The target is a bacterial enoyl-CoA hydratase/isomerase family protein.

Target sequence: MRFASRENTRLGQPEVGVGLHPGGGGAERLPHLVGRGRALEIVLGANDFDGDTAERYGYVNRALADAELDGFVDALARRIASFDRRAIGAAKNLINQVSLPSAERLLDALTSFQTALTWPEAQQRIQTLLDRGLQRDADFETGWPAALGTLFET

Starting binder: RRFFSFFLYMIELMSDPDRLKSFLDRNFPDVDDPEERLLLFLEIFSFSGRSRGVYFIEVLDSPPGLILVRSDGVIRVLTDDGFIERDIF

Predicted structure:
């Protein structure tokens, strides 16, 4: 389950724009959350989006006012924790059986990502991000995914 | 002065098996199985935001197993005495 601040959250899957692919299970999990079409848009487009778009797509459960987010999450967590663990576990297992990728598929994707890190284009693009201000410029650290479409033009 | 880069941090973890293992052991001590630690990490961080204000909530198999992860790197784990907080970053 995911809950986002409407005002302060930027979300996306930028890895393809850097010459990689999602390695954490993003490609495997995302179609179950948003459908195939929006999953392809997010992963291949490598765009940033806000909390309202994330909620509309199903990328997060809700986008909430920033001032209300902590209180909402705490109340939900306490409510779940007050219920019977056997009933929670059984319900979660039923949902997971129809919606989770296999552990094998997720681990294969991680191995594939480790191979993609050796690709010359990925290494060159990561170096360009570092040269342009990754880790050193606060505006670039926030804004670099939006720049991916033009950042590597010759 | 350097800013935290979530992107580079995750690349470094995911490319170094020993560093990843140490990170998982430190941050998910309540999950006994090393493979489950890895799968939980992948689920939490595959959709993490680059700024503050995303909570991931997961129900663990062991009681009272509820974990909350904020995208700024705060983990909260439910215990008998309430939530315990840990910083990932």

All structures and binding effects described here are computed predictions, not measurements.

Problem: What happens when the starting binder changes Y to P at position 9 and R to Y at position 50?

Solution: Predicted affinity stays about the same, so the starting binder remains the current lead. In the first strand, Y50 replaces a salt bridge to target D48 with a hydrogen bond and removes a positive charge beside target R10, changes that may offset each other. Binder P9 gains contact with target Q135 while binder F3 loses it.

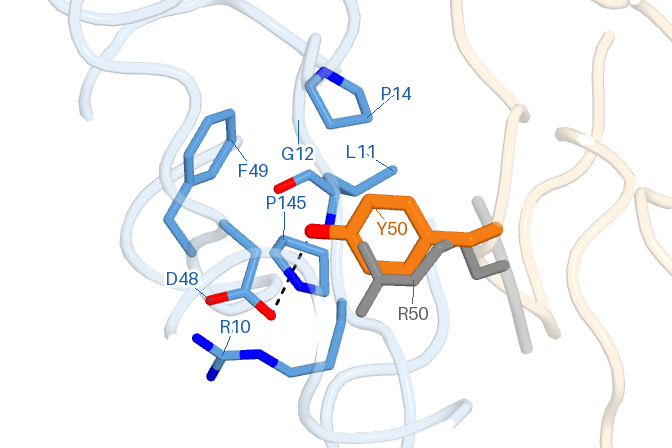
R to Y at position 50, old side chain gray and new orange, with target R10, D48 and P145 in blue. Dashes in these pictures mark polar contacts in a single prediction; the text goes by what most predictions agree on, which may be fewer bonds.

Problem: How does a design fare with F to L at position 6, E to L at 43 and S to H at 51?

Solution: Little change in binding is expected, and the edits are dropped. Binder L43, in the third helix, rests against target R29 as glutamate did, suggesting its charge is dispensable. Position 51 trades a hydrogen bond to target N8 for contact with L11.

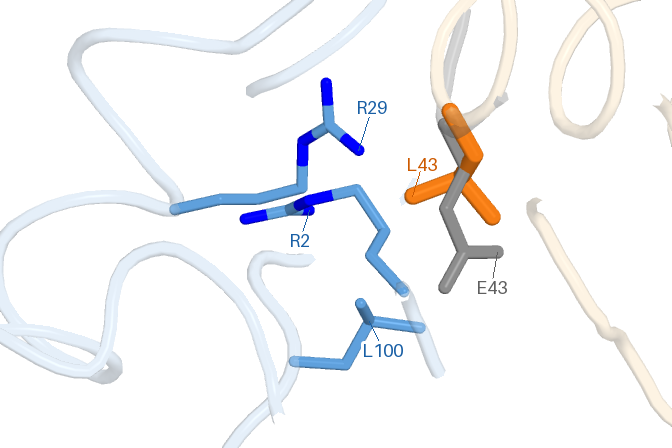
E to L at position 43, with target R2, R29 and L100.

Problem: What about L to F at position 8, E to D at 35 and G to S at 53?

Solution: Modelled affinity is similar, so the current lead stays. The larger F8 reaches target I126 and L130, and binder S53 adds a hydrogen bond to target D66, but these extra contacts bring no evident advantage.

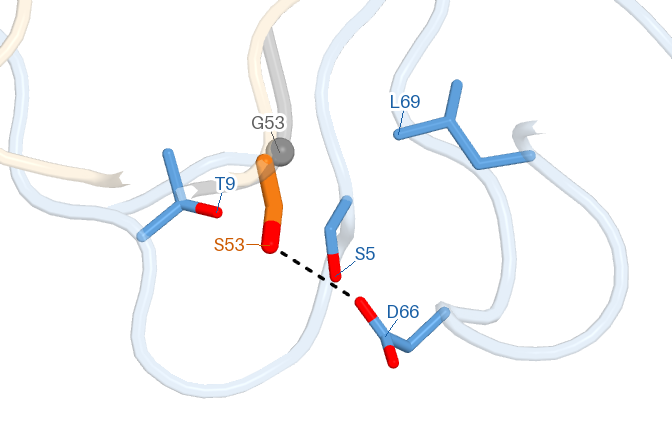
G to S at position 53, with target S5, T9 and D66.

Problem: What follows from F to D at position 56 and P to D at 63?

Solution: Binding is predicted to hold steady, and neither edit is kept. Binder D56 still lies against target R2, while loop residue D63 forms a salt bridge with target R85. Such pairs often gain little when water competes for both charges.

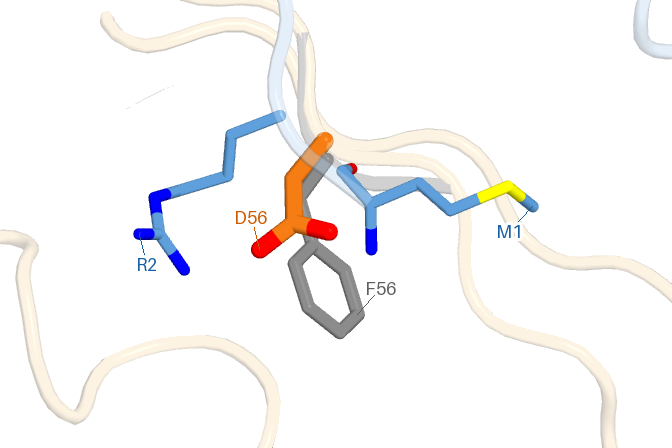
F to D at position 56, with target M1 and R2.

Problem: How does the binder respond to M to D at position 14, F to D at 47 and Y to D at 55?

Solution: This design is expected to reduce affinity and is set aside. Binder F47 nestles among target G26, R29, L30 and L33; aspartate gives that up, though it pairs with target R2. Binder D55 brings negative charge near target D70, and binder D14 loses target G23. Lost hydrophobic packing and repulsion are plausible causes, but no edit is isolated.

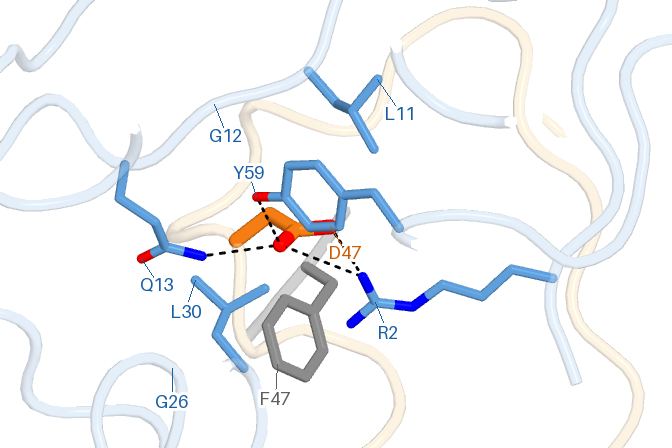
F to D at position 47, with target R2, G26, L30 and Y59.

Problem: What comes of E to W at position 43 and L to D at 60?

Solution: The pair is predicted to weaken binding and is discarded. Binder W43 keeps target R29 and reaches L33, while position 60 loses its faint contact with target R85 and K92. Binder F3 also leaves target Q135, but neutral designs share that loss, so the cause is unclear.

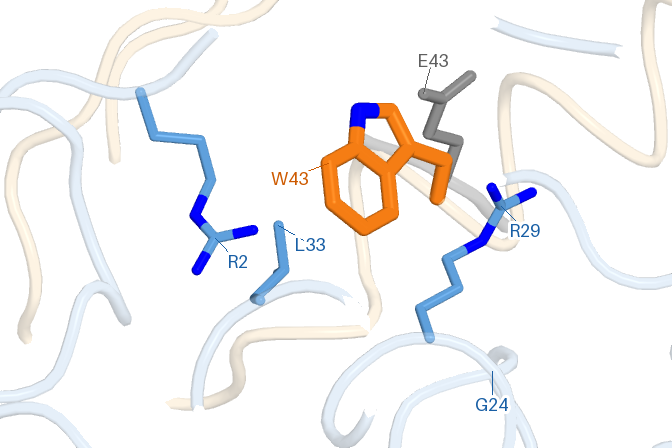
E to W at position 43, with target R29 and L33.

Problem: What do M to Y at position 14, V to Y at 54 and V to E at 59 do?

Solution: They leave expected affinity about level and are not retained. Binder Y14 keeps methionine's contacts with target L110 and F113, suggesting room for a ring. In the second strand, Y54 hydrogen bonds to target R2 and binder E59 pairs with target K92, without net benefit.

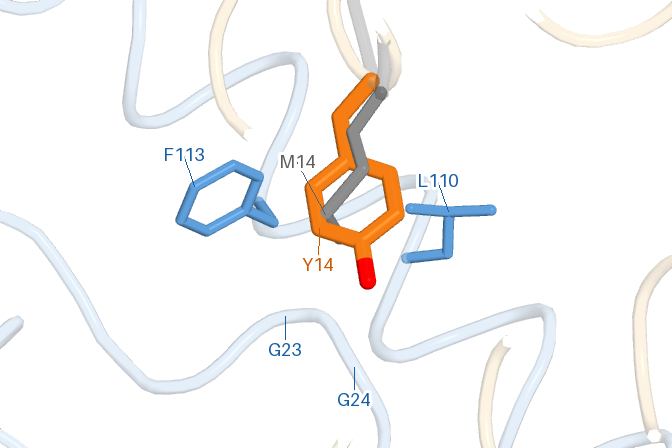
M to Y at position 14, with target G23, L110 and F113.

Problem: How about L to I at position 8, L to F at 60 and L to V at 68?

Solution: Computed binding roughly matches the current lead, which stands. Binder I8 keeps target L134 and Q135 and adds L130, while the shorter V68 only grazes target V73 and A77. Gains and losses may cancel.

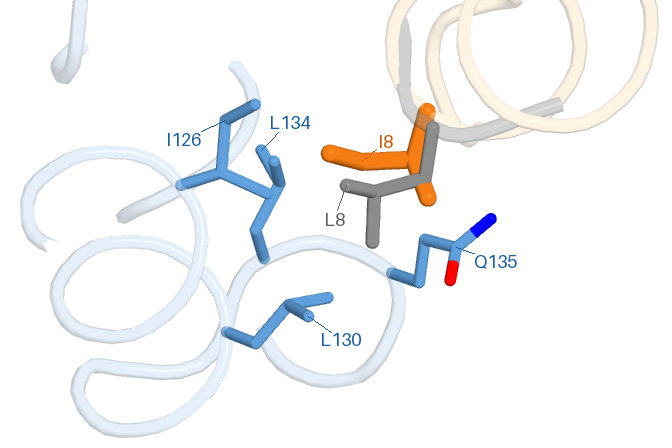
L to I at position 8, with target L130, L134 and Q135.

Problem: What is the effect of E to D at position 43 and R to Y at 76?

Solution: No real shift in affinity is predicted, so both edits are dropped. Binder D43 forms salt bridges with target R2 and R29, perhaps compensating for the bridge that position 76 loses to target D74.

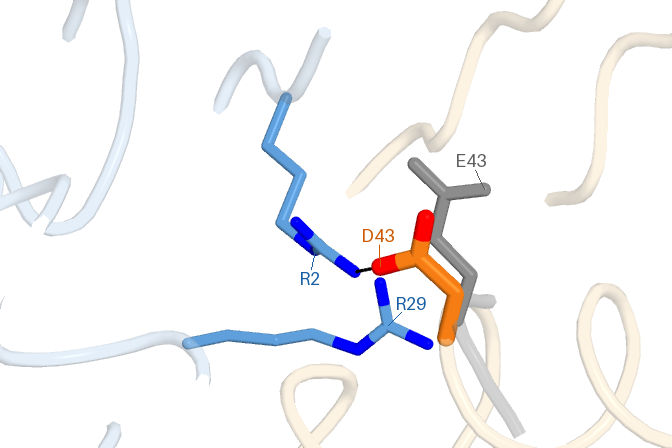
E to D at position 43, with target R2 and R29.

Problem: And R to I at position 2 with E to K at 43?

Solution: These edits are expected to reduce affinity and go no further. Binder K43 still touches target R29 but sits near K92, so repulsion in this positive patch is a reasonable suspect. Position 2 also loses a glancing contact with target Q135 and cannot be ruled out.

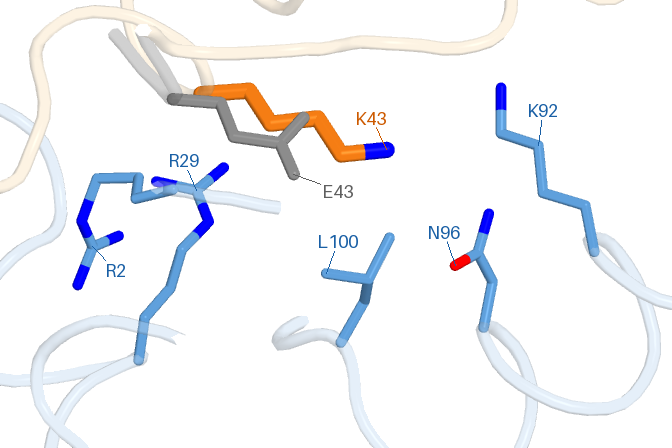
E to K at position 43, with target R29, K92 and L100.

Problem: What results from S to G at position 46 and F to Q at 56?

Solution: The design is predicted to strengthen binding and becomes the current lead. Binder G46 gives up a backbone hydrogen bond to target Q13 and only brushes G24, while binder Q56 adds a hydrogen bond to target R2. Nearby, binder R50 and R52 form new backbone hydrogen bonds with target G12 and R10. Glycine may let the first strand settle differently, though either edit could be responsible.

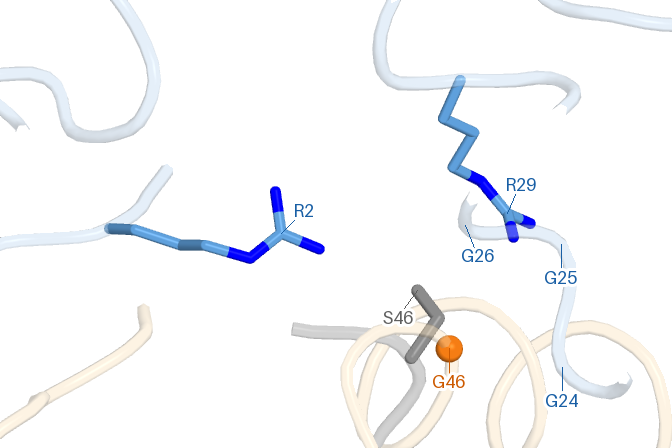
S to G at position 46, with target G24, G25 and G26.

Problem: On this lead, what do G to S at position 49 and R to Y at 50 bring?

Solution: Expected affinity hardly moves, and neither is adopted. Binder S49 hydrogen bonds to target G12, Q13 and E15, while binder Y50 forfeits the salt bridge to target D48. The new bonds may merely repay that loss.

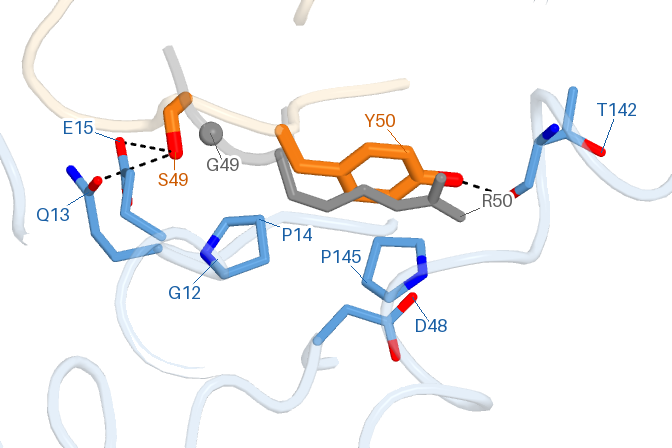
R to Y at position 50 and G to S at 49, with target G12, E15 and D48.

Problem: How does the third helix take L to I at position 38 and L to R at 39?

Solution: The edits are predicted to weaken binding, so both leucines stay. They cover target A103, L107 and L110, whereas binder I38 only skims L107 and binder R39 shifts to target L100. Poorer coverage of this hydrophobic helix is the likely cost.

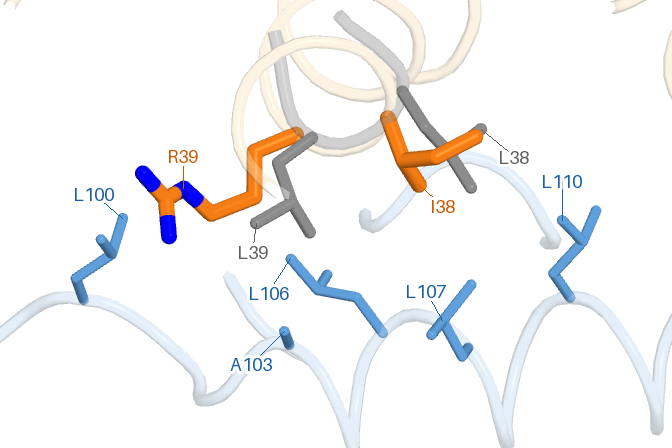
L to R at position 39 and L to I at 38, with target L100, A103, L107 and L110.

Problem: What happens with Y to P at position 9, L to V at 38 and R to Y at 50?

Solution: This combination is expected to enhance affinity, and all three edits join the current lead. Binder Y50 lies against target R10, P14, W144 and P145 and hydrogen bonds to the backbone of E141 and T142. Binder P9 and F4 meet target Q135, and binder V38 keeps target L107. The edits at 9 and 50 were neutral in the starting binder, so the gain may depend on V38, the inherited G46 and Q56, or both.

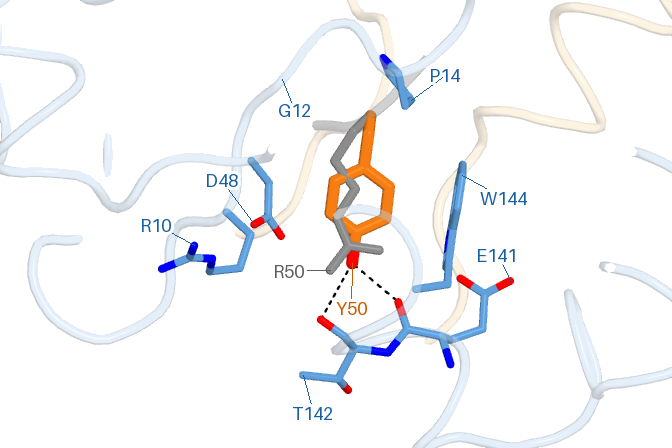
R to Y at position 50, with target R10, P14, E141, T142 and W144.

Problem: Where do G to S at position 49, Q to D at 56 and L to A at 60 leave the design?

Solution: They are predicted to weaken binding greatly and are rejected. Binder S49 hydrogen bonds to target E15, and binder D56 pairs with target R2. However, binder I11 and L42 lose target F113 and L110, and binder Y50 loses its bond to target T142. S49 and D56 each appeared in neutral designs, and the contacts do not fully explain so large a drop.

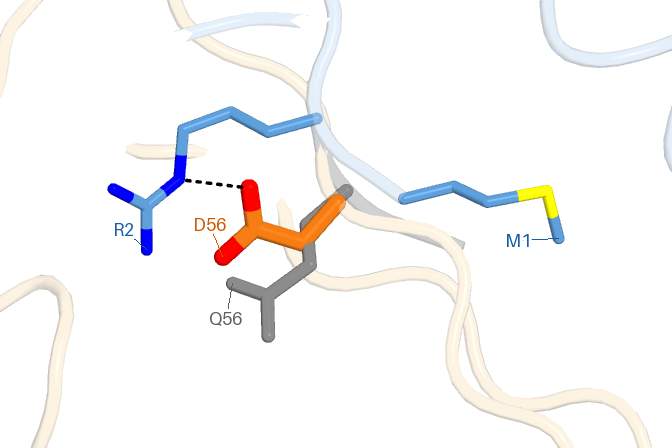
Q to D at position 56, with target M1 and R2.

Problem: What about S to A at position 15 and L to Q at 42?

Solution: The pair is expected to reduce affinity, so the current lead holds. Position 15 stays marginal beside target L117. Binder Q42 hydrogen bonds to the backbone of target G23 and L106 but loses contact with L110, suggesting that this site prefers a nonpolar side chain.

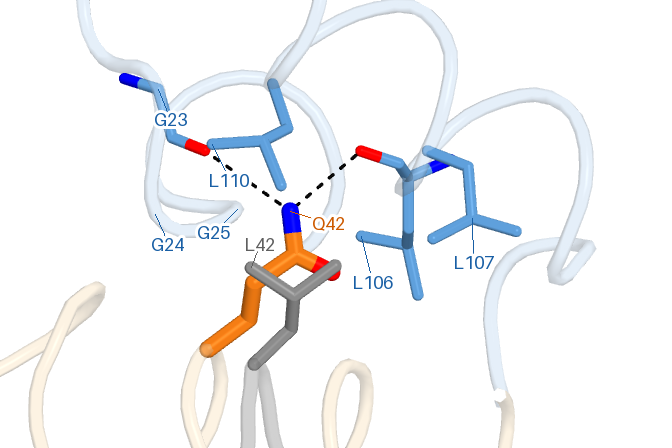
L to Q at position 42, with target G23, L106 and L110.

Problem: How do S to D at position 48 and S to A at 51 compare with the current lead?

Solution: Predicted binding is essentially unchanged, and the serines remain. Binder D48 adds a salt bridge to target R2 without apparent reward, while binder A51 stays at the fringe of target R10 and L11.

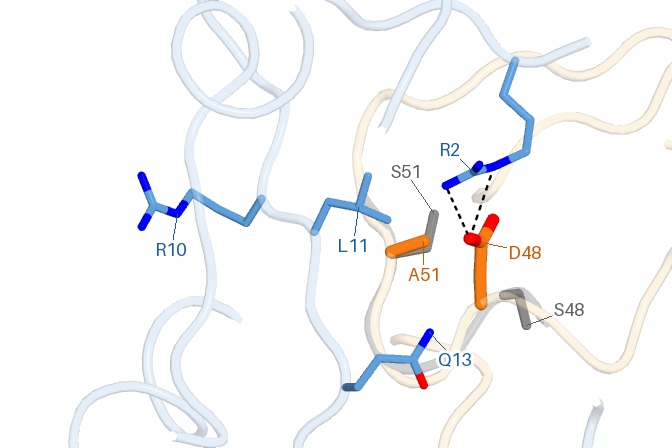
S to D at position 48 and S to A at 51, with target R2, R10 and L11.

The best design carries Y to P at position 9, L to V at 38, S to G at 46, R to Y at 50 and F to Q at 56. Together they are expected to enhance affinity greatly over the start.

Final binder: RRFFSFFLPMIELMSDPDRLKSFLDRNFPDVDDPEERVLLFLEIFGFSGYSRGVYQIEVLDSPPGLILVRSDGVIRVLTDDGFIERDIF

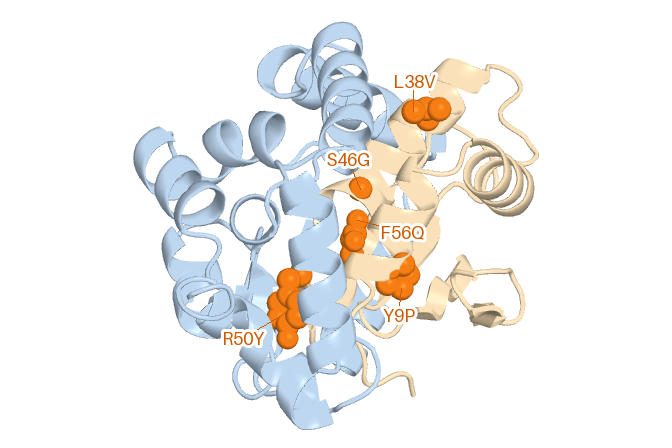
The final complex, target pale blue and binder pale orange, with side chains that differ from the start as orange spheres.

The predictions favor hydrophobic side chains against the target's helices: binder F47 against target L30 and L33; binder I11, M14, V38, L39 and L42 along target A103 to L117; and binder Y55, I57, L66 and L68 around target V73 and A77. Backbone hydrogen bonds tie binder positions 50, 52, 53, 55 and 57 to the target's strands. Glycine at 46 with glutamine at 56 is favored, and on that background so is the combination of proline at 9, valine at 38 and tyrosine at 50.

Position 43 appears to tolerate acidic residues or leucine, while designs with lysine or tryptophan there are predicted to bind less well. The predictions also discourage combining S49, D56 and A60, or trading hydrophobic packing for charged or polar groups at 14, 39, 42, 47 and 55, although all these edits came in groups. Preserving that packing appears to matter more than adding salt bridges.